# Mutating a minibinder against a Priestia SRPBCC protein

The target is an SRPBCC domain-containing protein from Priestia, or possibly one domain of it.

Target sequence: MLAAVEKKEDGYIATYNRSLNHSVEKAWDTITKKDKLQKWMSNLEVVDLRKGGTIKFNMNDGTGNSFDISILDFEEQSYLQYEWGEGWVQFELSPKDDGCLLVLKEYIPRL

Starting binder: MSEEFRRIMEEIENAEDQEEAARRIYETYGEEFFSSVPSDFSPEEKMEFQLFMMLLLLLYALSN

All structures and effects here come from computation, not experiment.

## The middle of binder helix 4

Q: Binder M9 touches the target's L2, L51 its A14, L104 and E106, and M54 its V89 and F91. Should M9->L, L51->F and M54->F be avoided?

A: Together, yes: predicted binding drops, and no reliable pose emerges. Two aromatic rings may be too bulky against these target strands.

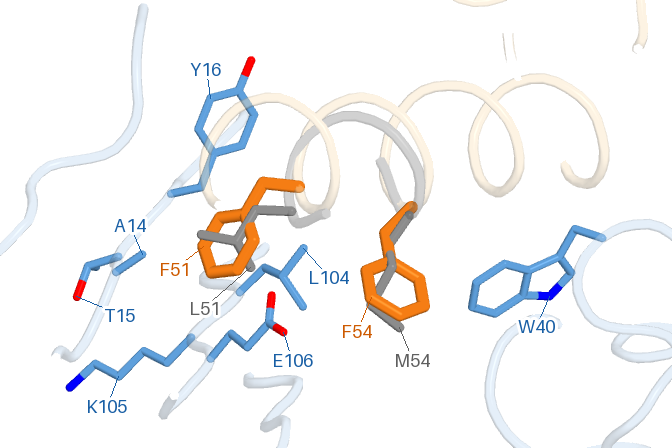
L51->F and M54->F near target A14, Y16 and L104, with old side chains gray, new ones orange and target residues blue. Throughout, dashed lines are the polar contacts of just the one model drawn; the description keeps to bonds found in a majority of the models.

Q: Binder Q18 meets target R18, M47 covers target Y12, A14 and I108, and Q50 meets target E106. Briefly, what is expected of Q18->L, M47->A and Q50->I?

A: They are expected to enhance binding, and become the running best. L18 stays on target R18, A47 only grazes the target, and I50 rests on target I108. Binder E48 gains a hydrogen bond to the backbone of target A3. Less bulk and a hydrophobic pairing may improve the seating.

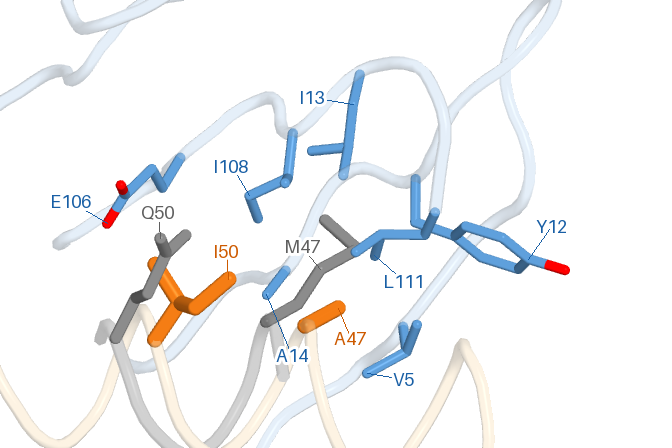
M47->A and Q50->I near target Y12, E106 and I108.

Q: Binder E31 grazes target W40, I50 rests on target I108, and L59 brushes target L20. Are E31->S, I50->F and L59->E likely to strengthen binding?

A: No, they probably weaken it greatly, even though E59 forms a salt bridge with target R18. F50 shifts to target W84 and E106, and binder P43 and K46 leave target L111. The ring may unseat this end of the helix.

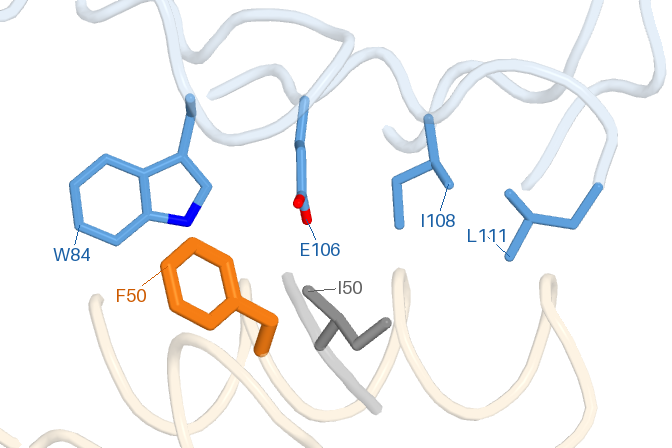
I50->F near target W84, E106 and I108.

## The two ends of helix 4

Q: Binder E31 and I50 sit as before, and L62 touches target H22, K26, A27 and T30. What is the predicted effect of E31->D, I50->E and L62->F?

A: Negative, strongly so. D31 has no steady contact, and F62 reaches target L20 but loses K26. E50 lies close to target E106, so repulsion between like charges is a plausible cause.

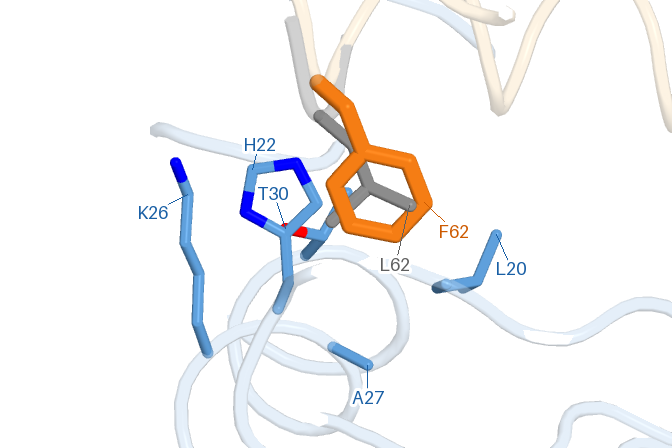
L62->F near target L20, H22, K26 and T30.

Q: Binder E48 hydrogen-bonds to the backbone of target L2 and A3, A61 touches target W40, and N64 brushes target K39. Do E48->Q, A61->L and N64->L strengthen the modelled hold?

A: No, it gets much weaker. Q48 keeps only the bond to A3, while L61 adds target T30 and K36, and L64 lies against K39. Glutamine may suit backbone NH groups less well than a carboxylate, or L61 may crowd the site.

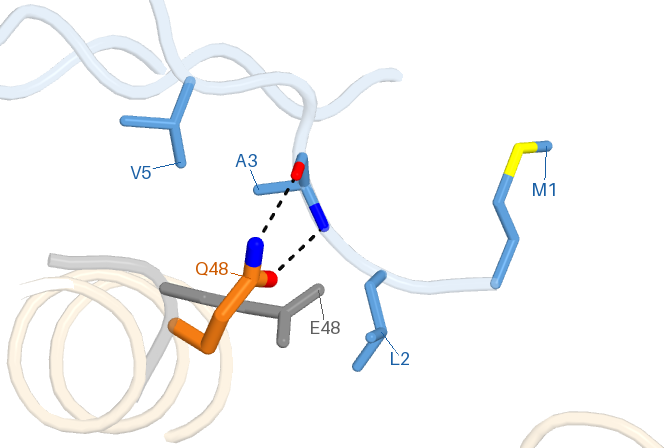
E48->Q near target M1, L2, A3 and V5.

Q: Binder E44 touches target V5 and Y12, L59 brushes target L20, and L62 lies by target H22 and T30. Should E44->K, L59->V and L62->I be avoided?

A: Not necessarily; they are predicted to be neutral, and are not kept. K44 retains V5, V59 still brushes L20, and I62 preserves most of leucine's contacts, probably because it is similar in size. Binder E48 loses its bonds to target L2 and A3, so these are not always essential.

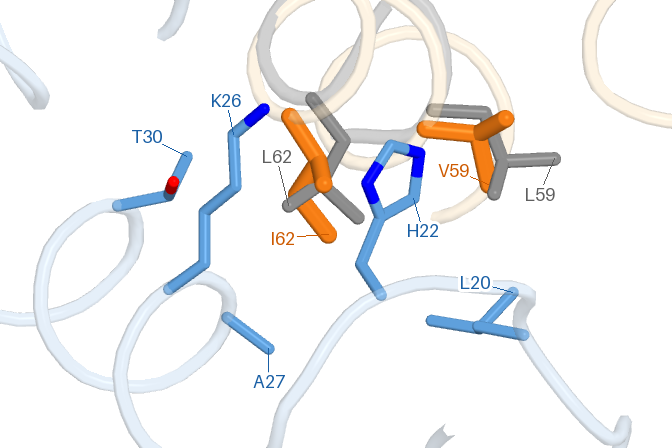
L62->I and L59->V near target L20, H22 and T30.

Q: Binder E19 grazes target H22, E48 bonds to the target's N-terminal backbone, and L58 sits among target T30, I31, W40 and F91. In short, what is expected of E19->S, E48->Y and L58->Y?

A: They are expected to diminish binding sharply, leaving no dependable pose. Losing the carboxylate at 48 or burying a hydroxyl in the hydrophobic pocket at 58 could each be responsible.

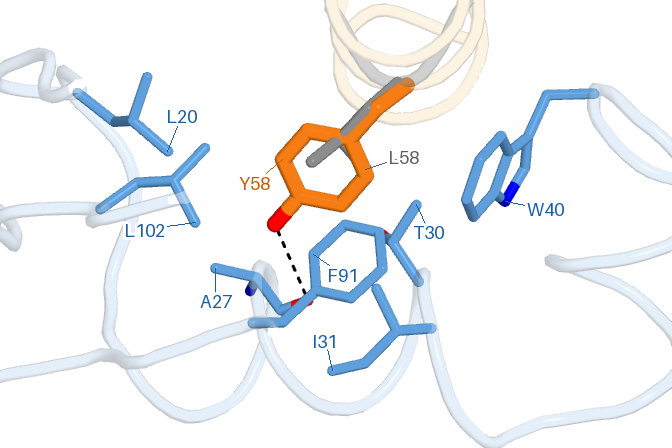
L58->Y near target T30, I31, W40 and F91.

## The target's strands and N-terminus

Q: Binder L51 contacts target A14, Y16 and L104, M54 reaches target W40, F91 and L104, and A61 touches target W40. Are L51->A, M54->P and A61->G likely to strengthen binding?

A: Yes, the predicted gain is large, and this variant becomes the running best. A51 keeps Y16, P54 keeps L104, and G61 only skims T30 and W40. Proline and glycine usually destabilize helices, and the contacts alone don't explain the gain. Perhaps smaller side chains let the helix settle closer.

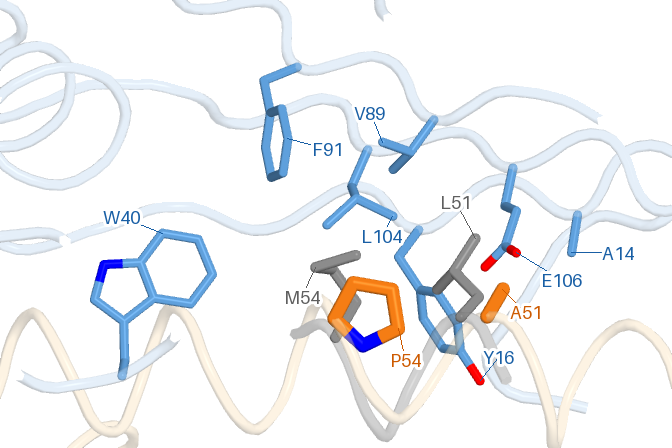
L51->A and M54->P near target Y16, F91 and L104.

Q: Binder E13 touches target L2, while N64 has no steady partner. What is the predicted effect of E13->G and N64->Q?

A: Positive, and both join the running best. G13 only brushes target L2 and R18, while Q64 reaches target K39. Glutamine's extra length, or removing a charge beside L2, may help.

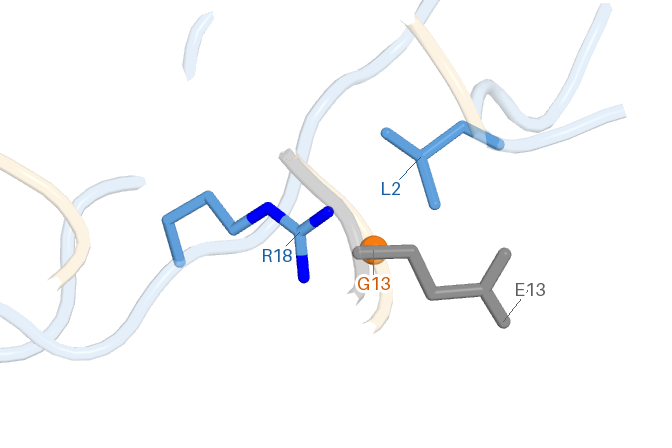
E13->G near target L2 and R18.

Q: Binder E48 hydrogen-bonds to the backbone of target L2 and A3, and L62 touches target L20, H22, A27 and T30. Do E48->K and L62->Y strengthen the modelled hold?

A: No, it becomes far weaker, with no convincing pose. Lysine cannot accept hydrogen bonds as glutamate does, and tyrosine may be too large for leucine's place.

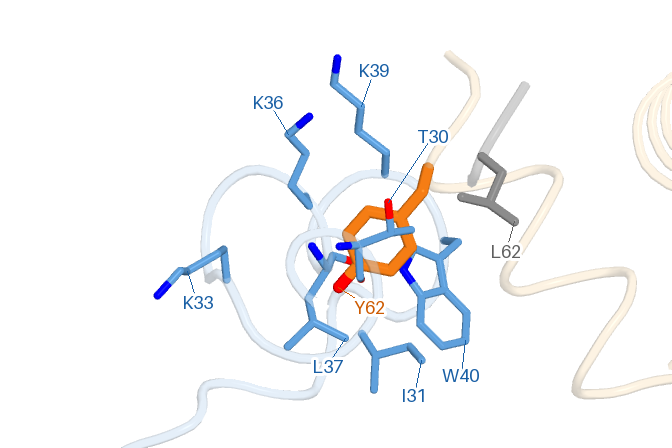
L62->Y laid onto the earlier design's pose, near target T30, K36 and W40.

Q: Binder E19 hydrogen-bonds to target H22, A51 touches target Y16, and L62 lies by target L20 and T30. Should E19->G, A51->L and L62->E be avoided?

A: As a set, yes: predicted binding drops steeply and the pose becomes uncertain. Leucine may restore crowding at 51, while glutamate at 62 would put a charge on a largely nonpolar patch.

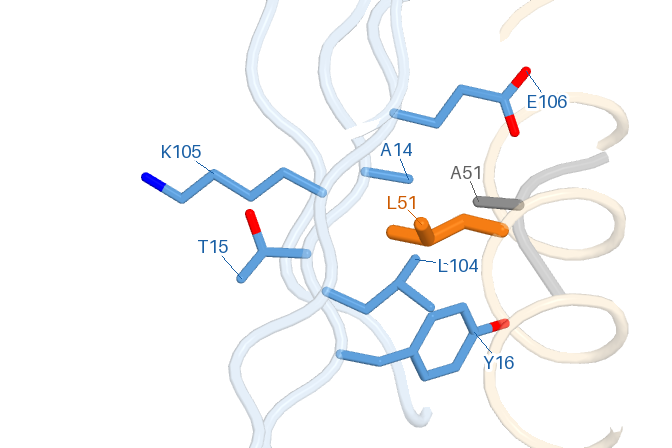
A51->L laid onto the earlier design's pose, near target A14, Y16 and L104.

Q: Binder E44 touches target M1, V5 and Y12, P54 target L104, and L55 target Y16. Briefly, what is expected of E44->R, P54->K and L55->F?

A: They are expected to diminish binding, despite new contacts. R44 bonds to the backbone of target V5, K54 adds target V89 and E106, and F55 adds target R18, L20 and L102. Binder I12 and L18 lose target L2 and R18, respectively, so added bulk may push the neighboring helices away.

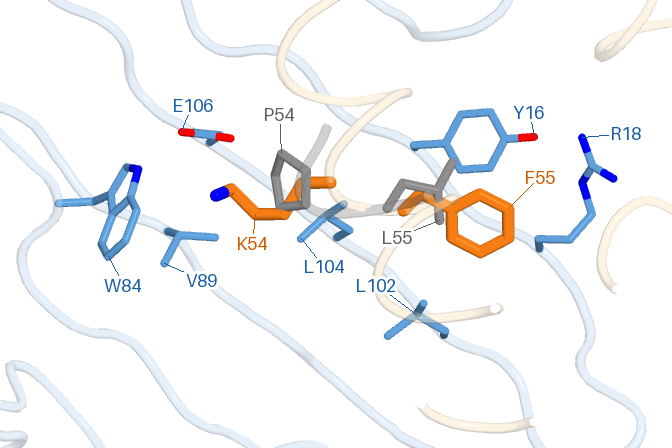
P54->K and L55->F near target Y16, L102, L104 and E106.

Q: Binder E45 grazes target M1, E48 bonds to the backbone of target L2 and A3, and L57 touches target W40 and M41. Are E45->I, E48->G and L57->V likely to strengthen binding?

A: No, they probably weaken it severely, and no trustworthy pose results. Glycine removes E48's side-chain bonds, and the shorter valine may cover W40 less well.

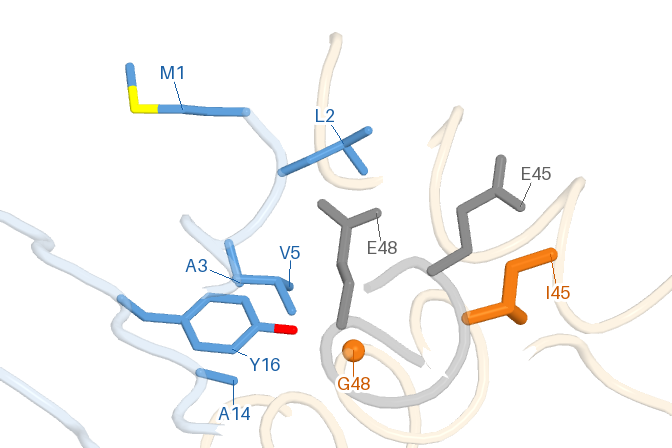
E48->G and E45->I near target M1, L2 and A3.

## Around target L111 and W40

Q: Binder K46 touches target L111, A47 skims target Y12 and A14, and P54 rests on target L104. What is the predicted effect of K46->F, A47->L and P54->K?

A: Negative, by a wide margin. F46 merely grazes target I108, L47 spreads over target Y12 to A14 and E106 to I108, and K54 meets target V89 and F91. Binder M9 and I12 lose target L2. Bulk against the strands may again displace the binder.

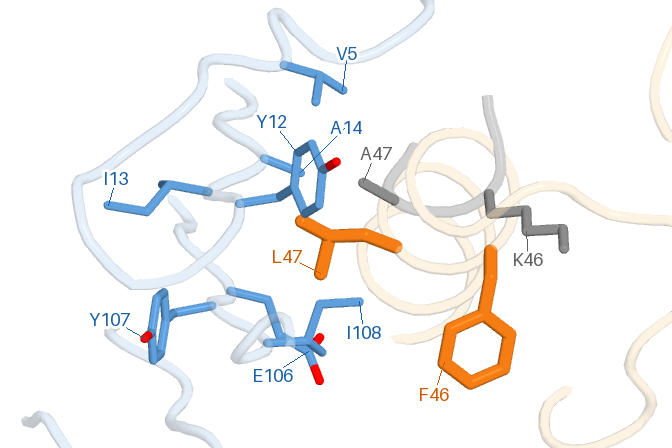
A47->L and K46->F near target Y12, A14 and I108.

Q: Binder E19 hydrogen-bonds to target H22, F33 has no steady contact, and L58 sits among target T30, I31, W40, F91 and L102. Do E19->A, F33->Y and L58->F strengthen the modelled hold?

A: Yes, and this variant becomes the running best. A19 gives up the hydrogen bond and Y33 still has no steady partner. F58 keeps leucine's contacts and adds target L20 and A27, suggesting that it fills the pocket better, without tyrosine's hydroxyl.

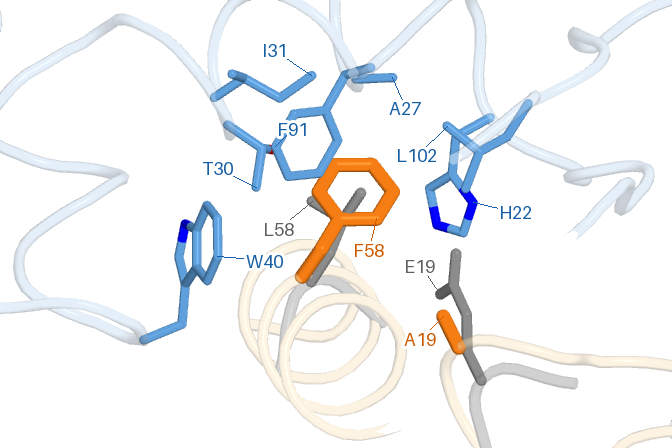
L58->F and E19->A near target H22, A27, W40 and F91.

Q: Binder G13 brushes target L2 and R18, and K46 touches target L111. Should G13->A and K46->Q be avoided?

A: Not necessarily; predicted binding barely changes, and the running best stands. A13 and Q46 keep the same contacts, suggesting that a methyl fits at 13 and that the charge at 46 matters little.

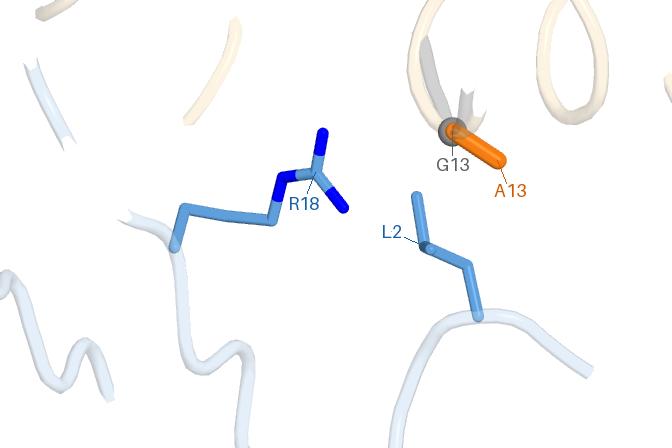
G13->A near target L2 and R18.

## What this target wants

The overall best is the variant that introduces F58, predicted to bind far better than the start: MSEEFRRIMEEIGNAEDLAEAARRIYETYGEEYFSSVPSDFSPEEKAEFIAFMPLLLFLYGLSQ

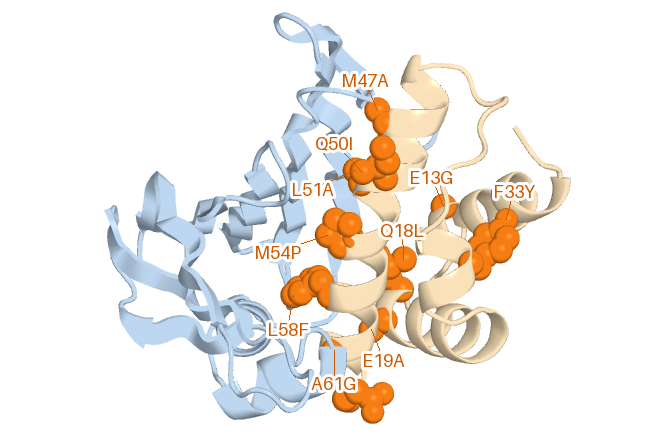
The whole final complex, target pale blue and binder pale orange, with side chains that differ from the start as orange spheres.

Mutations always come in groups, so preferences at single positions are inferences.

Binder helix 4 carries most of the interface. The predictions favor phenylalanine at 58, in the pocket lined by target I31, W40, F91 and L102, and leucine or isoleucine at 62. They favor compact residues against the target's strands: alanine at 47 and 51, and proline at 54. They also favor isoleucine at 50 against target I108, and glutamate at 48 by the target's N-terminal backbone; every variant replacing E48 fares much worse. At the edges, they favor small residues at 13 and 61, and glutamine at 64.

They disfavor bulk at 47, 51 and 54, an acid or a ring at 50, tyrosine at 58, and aromatic or acidic residues at 62. Extra contacts, even a salt bridge, do not by themselves improve predicted binding.